# Mutations in a nanobody designed against archaeal Rpo11

Target, archaeal DNA-directed RNA polymerase subunit Rpo11: MSREGKTLRLGLKNHSTTIIEPLIQELNQNEDVEYCRYIVDHPDLDDPYLEVRVRNGTPEEALKKASAAVGEYFSSISE

Starting nanobody: ELQLVESGGGLVQAGGSLTVSCAASGRILLILFMGWSRQAPGKERELVAGIAAGGKIIYADTVKGRFTISRDNAKNTLYLQMNSLKPEDTAMYYCAALAILESGILGEYWGQGTQVTVSG

Modelled complex:
């Protein structure tokens, strides 16, 4: 993990595209979020990471807000 | 590393009540979502209930009104109060979490499950 001001990088482990994709979508719809990107620098060597940059507030606050929508998507997708 | 430990499963008669719990431990920065899924023999896993970090609560229609999910934020412990149990509720109940660790890893974590068996 690294944090530089308005930007947070999170490594991804044991992730599911079922959960990560809705999280990214919700973050990118948030007015306080400049961008959220799924990044793989070297697919054969590196784990992916998520980069979240905000205009206002903190990336952590934006993540908390987006997590509510992830729960709803998880319920609709779990079939 | 995050560990999820379920407890409270057991054998109960139809119409009875049971509480299962899930304790999360580790160097946790933030838990974004915690929930319960269940799987009966020969059936697909289904979401039962969940709580997001912002407090939003979700229930499957099949348990709504009978089950109550709650969370003790100070202990990172999730509870599921199950009332009016039916034989159809018999399943292995799994705790799941989406969490950010102090290491900066965002991950999906699952417990080993606790068995709930409803007889009668």
């Amino acid at each position: 993990m690294s944090r530089e001001g308005k930007t947070l990088r999170l490594g991804l482990k044991n992730h599911s595209t079922t959960i990560i994709e809705p999280l990214i979508q919700e973050l990118n719809q948030n007015e306080d979020v400049e961008y959220c990107r799924y990044i793989v620098d070297h697919p054969d060597l590196d784990d992916p990471y998520l980069e979240v940059r905000v205009r206002n507030g903190t990336p952590e606050e934006a993540l908390k807000k987006a997590s509510a929508a992830v729960g709803e998507y998880f319920s609709s997708i779990s079939e | 590393e995050l560990q999820l430990v379920e407890s409270g499963g057991g054998l109960v008669q139809a119409g009875g009540s049971l509480t299962v719990s899930c304790a999360a431990s580790g160097r946790i920065l933030l838990i974004l979502f915690m929930g319960w899924s269940r799987q009966a023999p020969g059936k697909e896993r289904e979401l039962v209930a969940g709580i997001a970090a912002g407090g939003k609560i979700i229930y499957a229609d099949t348990v709504k009104g009978r089950f109550t999910i709650s969370r003790d934020n100070a202990k990172n412990t999730l509870y599921l109060q199950m009332n009016s149990l039916k034989p159809e509720d018999t399943a292995m109940y799994y705790c799941a979490a989406l969490a950010i660790l102090e290491s900066g890893i965002l991950g999906e974590y699952w417990g080993q499950g606790t068995q709930v068996t409803v007889s009668g």

The site spanned helices and a strand edge of Rpo11. The nanobody's CDR1 and CDR2 loops lay against the target helix carrying Leu63, Lys64 and Ser67, while framework residues reached target Phe74 and Ser75. CDR3 paired its backbone with target Gly11 and covered neighboring hydrophobic residues.

All structures and binding effects described here were computed rather than measured. Numbering is sequential along each chain and follows no antibody scheme. Each variant was compared with the reference, the best design up to that point.

## Arginine in place of Leu30

Predicted binding was reduced by arginine in place of Leu30 in CDR1. Leucine had rested against target Lys64, whereas the variant could not be placed reliably. A positive charge beside that lysine may have been unfavorable.

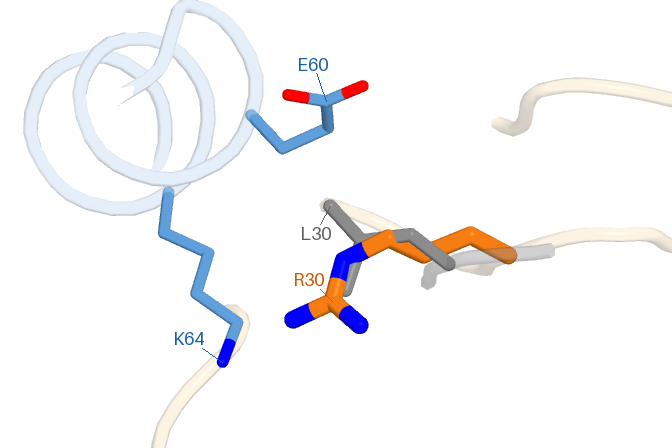
Arginine (orange) in place of Leu30 (gray), with target Glu60 and Lys64 (blue). Throughout, dashed lines are the polar contacts of just the one model drawn; the text counts only contacts that most of the models share.

## Histidine in place of Ala53

Histidine in place of Ala53 in CDR2 gave a predicted loss. Contact with target Lys64 survived, but the backbone hydrogen bond to target Ser67 disappeared. The larger ring probably kept the loop from approaching the helix closely.

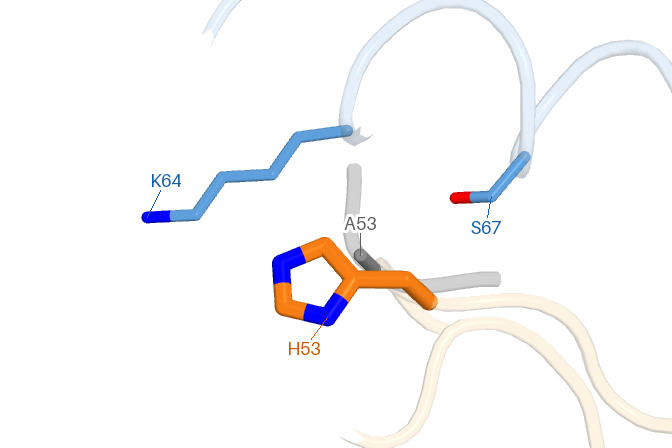
Histidine in place of Ala53, with target Lys64 and Ser67.

## Methionine in place of Ser103

Methionine in place of Ser103 in CDR3 left predicted binding unchanged. Both residues only grazed target Met1, so the longer chain found no useful packing. Binder Ala52 lost contact with target Ala68 at no evident cost.

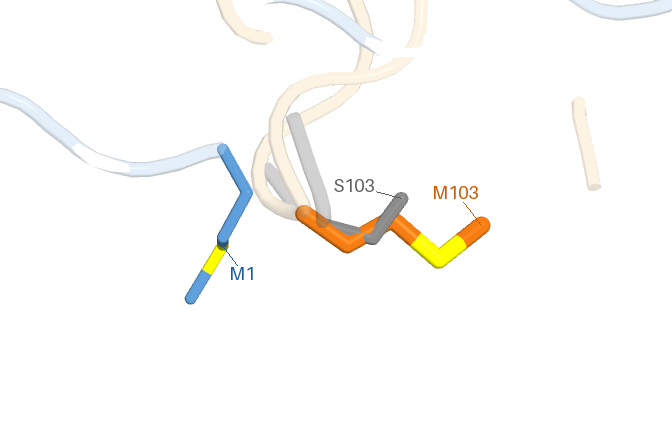
Methionine in place of Ser103, with target Met1.

## Serine in place of Ile58

Serine in place of Ile58 in CDR2 was equivalent by the score. Neither side chain made more than marginal contact with target Gly71, suggesting a peripheral position.

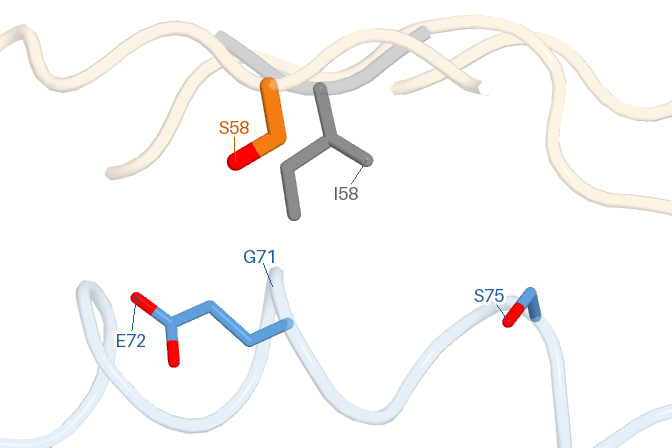
Serine in place of Ile58, with target Gly71, Glu72 and Ser75.

## Tyrosine in place of Ala53

Tyrosine in place of Ala53 was inferior by the score. Alanine had fitted against target Lys64 with its backbone bonded to Ser67, but the variant had no dependable binding geometry. As with histidine, there appeared to be too little room for a ring.

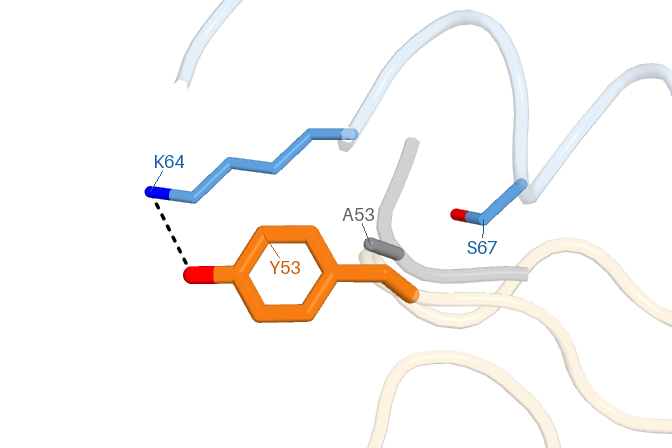
Tyrosine in place of Ala53, with target Lys64 and Ser67.

## Phenylalanine in place of Ile105

Predicted binding held steady with phenylalanine in place of Ile105 in CDR3. The ring kept the contacts with target Gly11 and Lys13 and added Leu12 and Asp47, while binder Lys56 reached target Ala68. This wider contact brought no evident benefit.

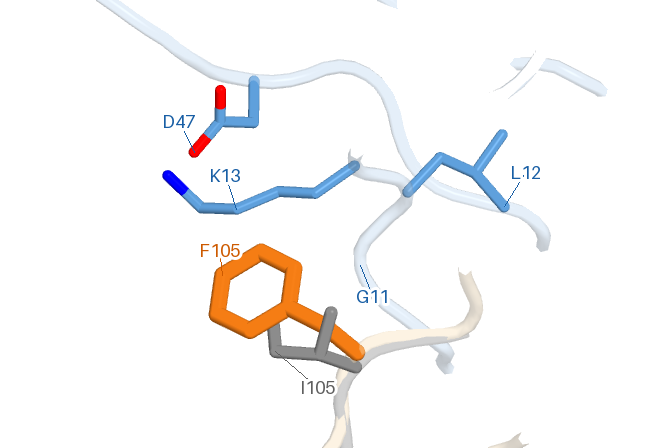
Phenylalanine in place of Ile105, with target Gly11, Leu12, Lys13 and Asp47.

## Histidine in place of Leu32

A large predicted loss followed from histidine in place of Leu32 in CDR1. Leucine had nestled against target Leu63 and Ser67, with a backbone hydrogen bond to the latter. The variant's placement was uncertain, perhaps because a polar ring suited this largely hydrophobic patch poorly.

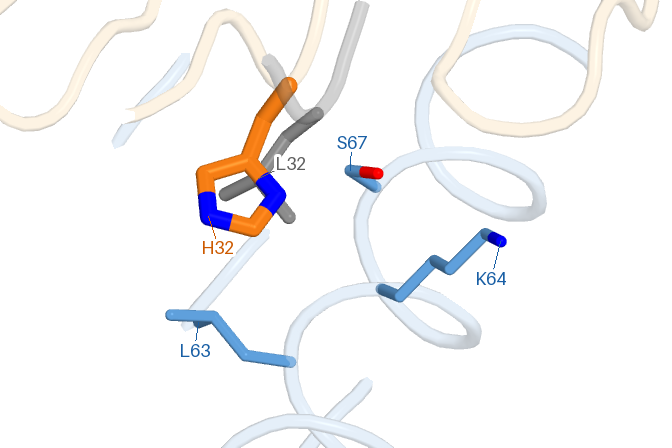
Histidine in place of Leu32, with target Leu63, Lys64 and Ser67.

## Isoleucine in place of Leu32

Isoleucine in place of Leu32 reduced predicted binding. Where leucine had engaged target Leu63 and Ser67, its isomer yielded no reliable complex. Isoleucine branches closer to the backbone, so shape seemed to matter alongside hydrophobicity.

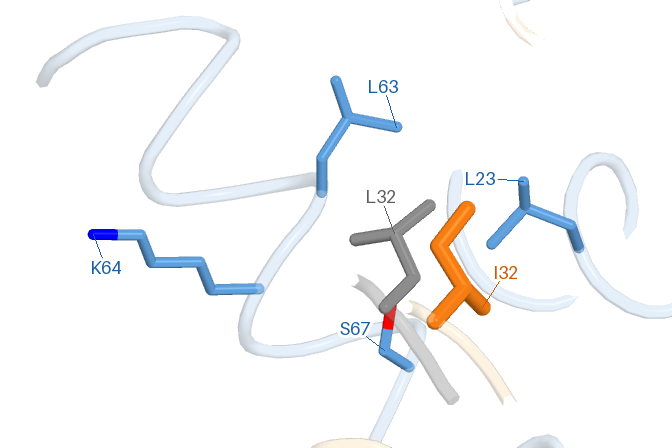
Isoleucine in place of Leu32, with target Leu23, Leu63, Lys64 and Ser67.

## Leucine in place of Gly104

Leucine in place of Gly104 in CDR3 greatly improved predicted binding. Glycine had offered only a backbone hydrogen bond with target Gly11. Leucine kept it and added packing against target Met1, Ser2, Leu8 and Leu10, plausibly burying exposed nonpolar surface. Binder Lys56 also met target Ala68. This variant replaced the starting design as the reference.

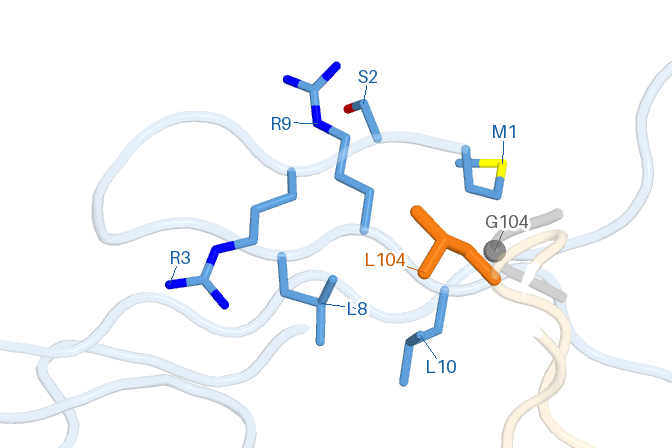
Leucine in place of Gly104, with target Met1, Ser2, Leu8 and Leu10.

## Tyrosine in place of Leu29

Tyrosine in place of Leu29 in CDR1 brought a predicted gain. Leucine had no persistent target contact in the reference, whereas tyrosine lay against target Glu60 and hydrogen-bonded to it. This apparently outweighed the packing lost between binder Leu32 and target Ser67, and between binder Leu104 and target Leu10. The mutation was carried forward.

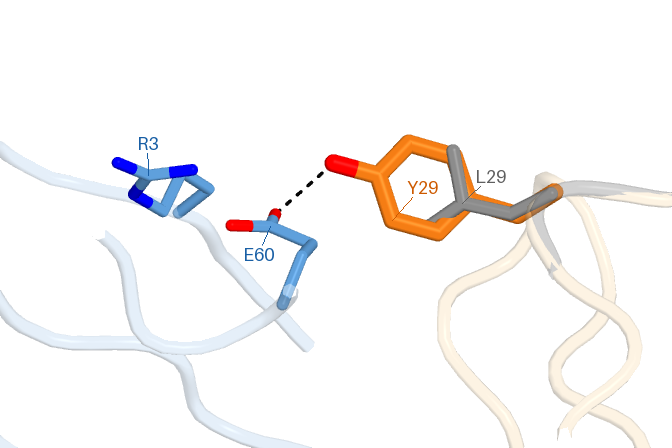
Tyrosine in place of Leu29, with target Arg3 and Glu60.

## Methionine in place of Leu104

With methionine in place of Leu104, the variant was inferior by the score. It retained target Met1 and the backbone bond with Gly11, but exchanged Ser2 and Leu8 for Leu10. Branched leucine may have filled this space better than a flexible, linear chain.

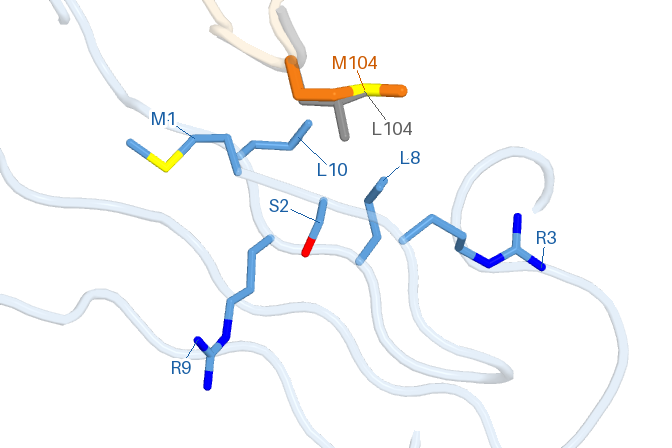
Methionine in place of Leu104, with target Met1, Ser2, Leu8 and Leu10.

## Tryptophan in place of Leu30

Predicted binding was sharply reduced by tryptophan in place of Leu30. The indole added target Leu63 to leucine's contacts with Glu60 and Lys64. However, binder Leu32 lost its backbone bond to target Ser67, binder Ala53 left target Lys64, and binder Leu104 traded target Leu8 for Leu10. The added bulk probably displaced neighboring loops.

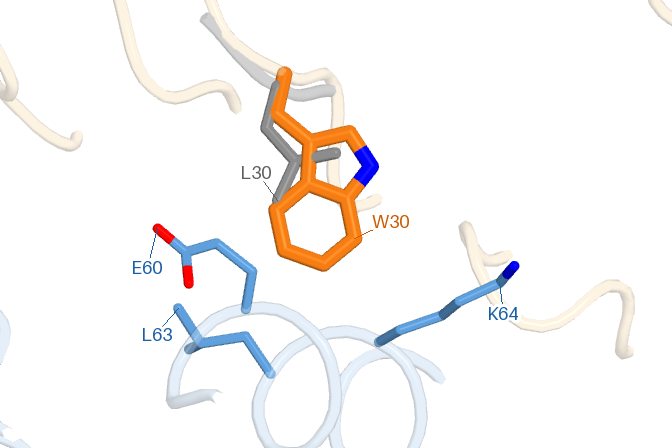
Tryptophan in place of Leu30, with target Glu60, Leu63 and Lys64.

## Valine in place of Leu106

Valine in place of Leu106 in CDR3 was superior by the score. It gave up target Leu12 but kept the packing against Leu10 and Ile20 and the backbone bonds with Gly11 and Lys13. New backbone hydrogen bonds linked binder Gly54 to target Lys64 and Ser67, and binder Glu108 to target Lys13. The smaller, strand-favoring residue may have let the nanobody settle closer. This variant became the reference.

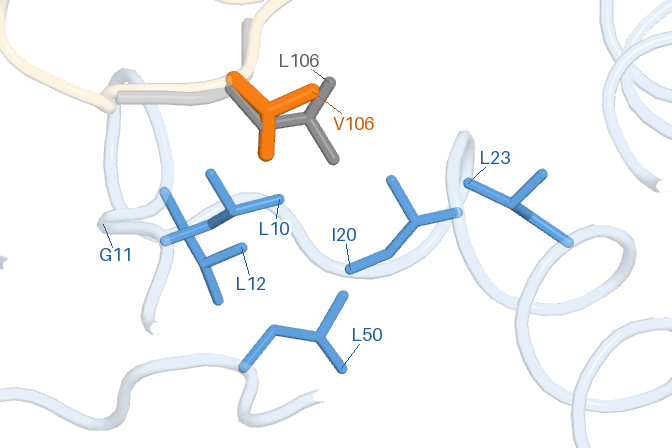
Valine in place of Leu106, with target Leu10, Gly11, Leu12 and Ile20.

## Lysine in place of Leu32

Lysine in place of Leu32 caused a large predicted loss. Leucine had contacted target Leu63 and Ser67, while no trustworthy arrangement emerged for lysine. Burying a charge there was probably costly, consistent with a site selective for leucine's shape and nonpolar character.

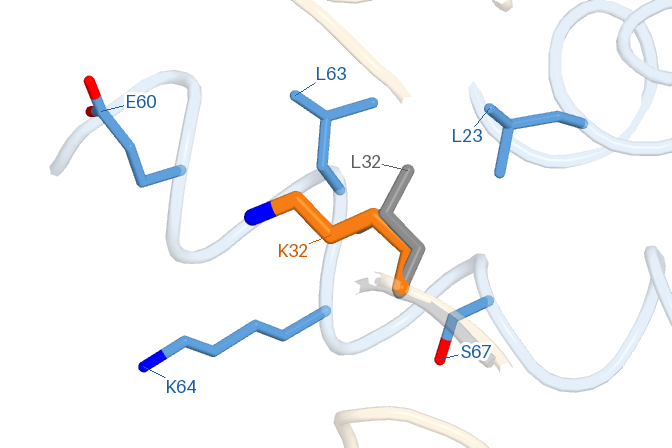
Lysine in place of Leu32, overlaid on the earlier design's pose, with target Leu23, Leu63 and Ser67.

## Phenylalanine in place of Leu98

Phenylalanine in place of Leu98 in CDR3 made no appreciable difference to predicted binding. The contacts with target Ile19 and Val70 were extended to Ile20 and Phe74, but leucine apparently covered this hydrophobic patch well enough and was retained.

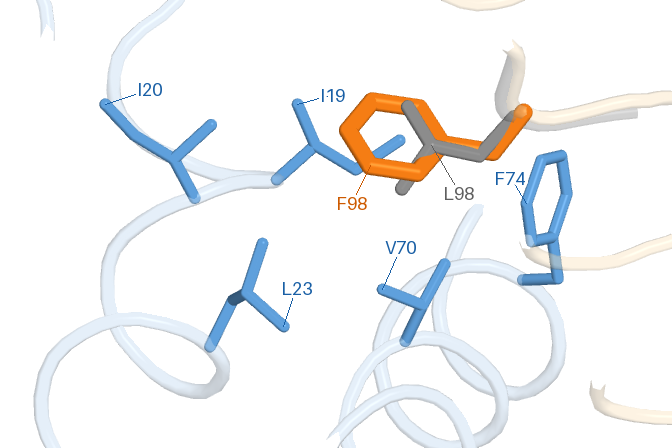
Phenylalanine in place of Leu98, with target Ile19, Ile20, Val70 and Phe74.

## Phenylalanine in place of Tyr29

A predicted loss accompanied phenylalanine in place of Tyr29. Without the hydroxyl, the ring made no hydrogen bond to target Glu60 and only brushed it. Binder Glu108 also lost its packing against target Tyr73. Both leucine and phenylalanine thus trailed tyrosine, pointing to the hydrogen bond as the useful feature.

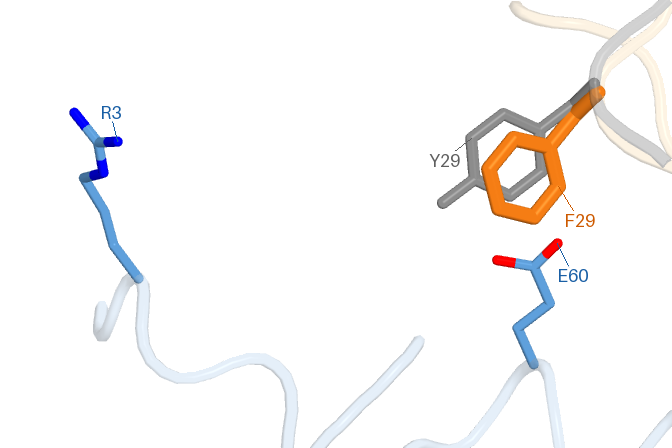
Phenylalanine in place of Tyr29, with target Arg3 and Glu60.

## Valine in place of Ile105

Predicted binding was unchanged with valine in place of Ile105. Valine preserved the contacts with target Gly11 and Lys13 and added Leu12. Like phenylalanine, it suggested a position tolerant of different sizes, and it was not adopted.

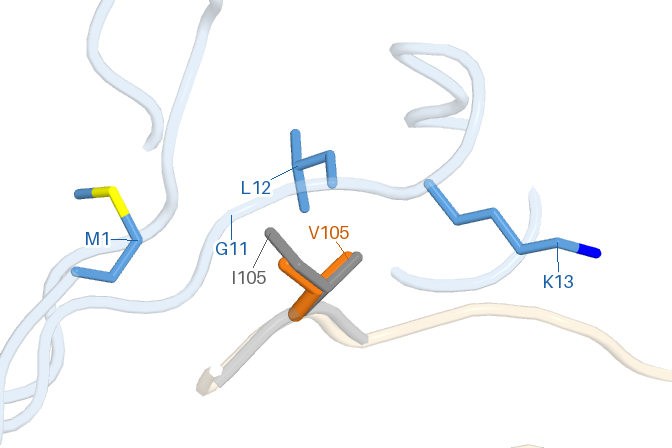
Valine in place of Ile105, with target Gly11, Leu12 and Lys13.

## The final design

The best design combined tyrosine in place of Leu29, leucine in place of Gly104 and valine in place of Leu106. Its predicted binding was greatly improved over the start, and its interface was modelled with confidence.

Final nanobody: ELQLVESGGGLVQAGGSLTVSCAASGRIYLILFMGWSRQAPGKERELVAGIAAGGKIIYADTVKGRFTISRDNAKNTLYLQMNSLKPEDTAMYYCAALAILESLIVGEYWGQGTQVTVSG

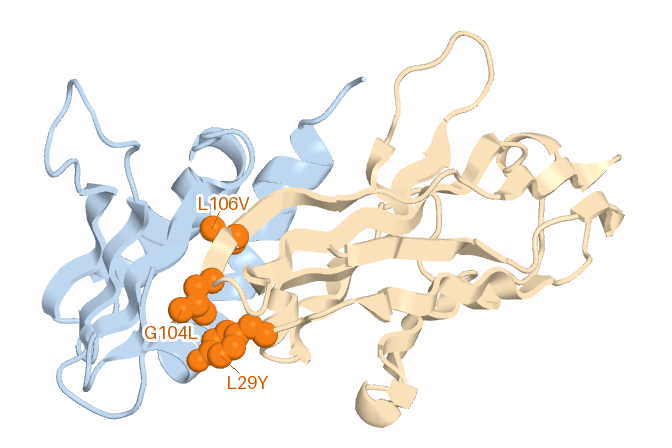
The final complex, with the target pale blue, the binder pale orange and the mutated side chains as orange spheres.

## What the predictions favored

Along the target strand, the predictions favored CDR3 backbone pairing with Gly11 and Lys13, supported by leucine at binder position 104 and the more compact valine at 106. Along the helix, they favored a hydrogen-bonding tyrosine at binder position 29 facing target Glu60, leucines at binder positions 30 and 32, and a small residue at 53. Binder Phe33, Leu47 and Trp110 covered target Phe74, although these positions were never varied.

The mutations tried at binder positions 58, 98, 103 and 105 were neutral, even when they added contacts. The predictions disfavored arginine or tryptophan at 30, rings at 53, methionine at 104, removal of the hydroxyl at 29, and every replacement tried at 32. Overall, they favored side chains that fitted the available space while preserving the backbone hydrogen bonds to target Gly11 and Ser67.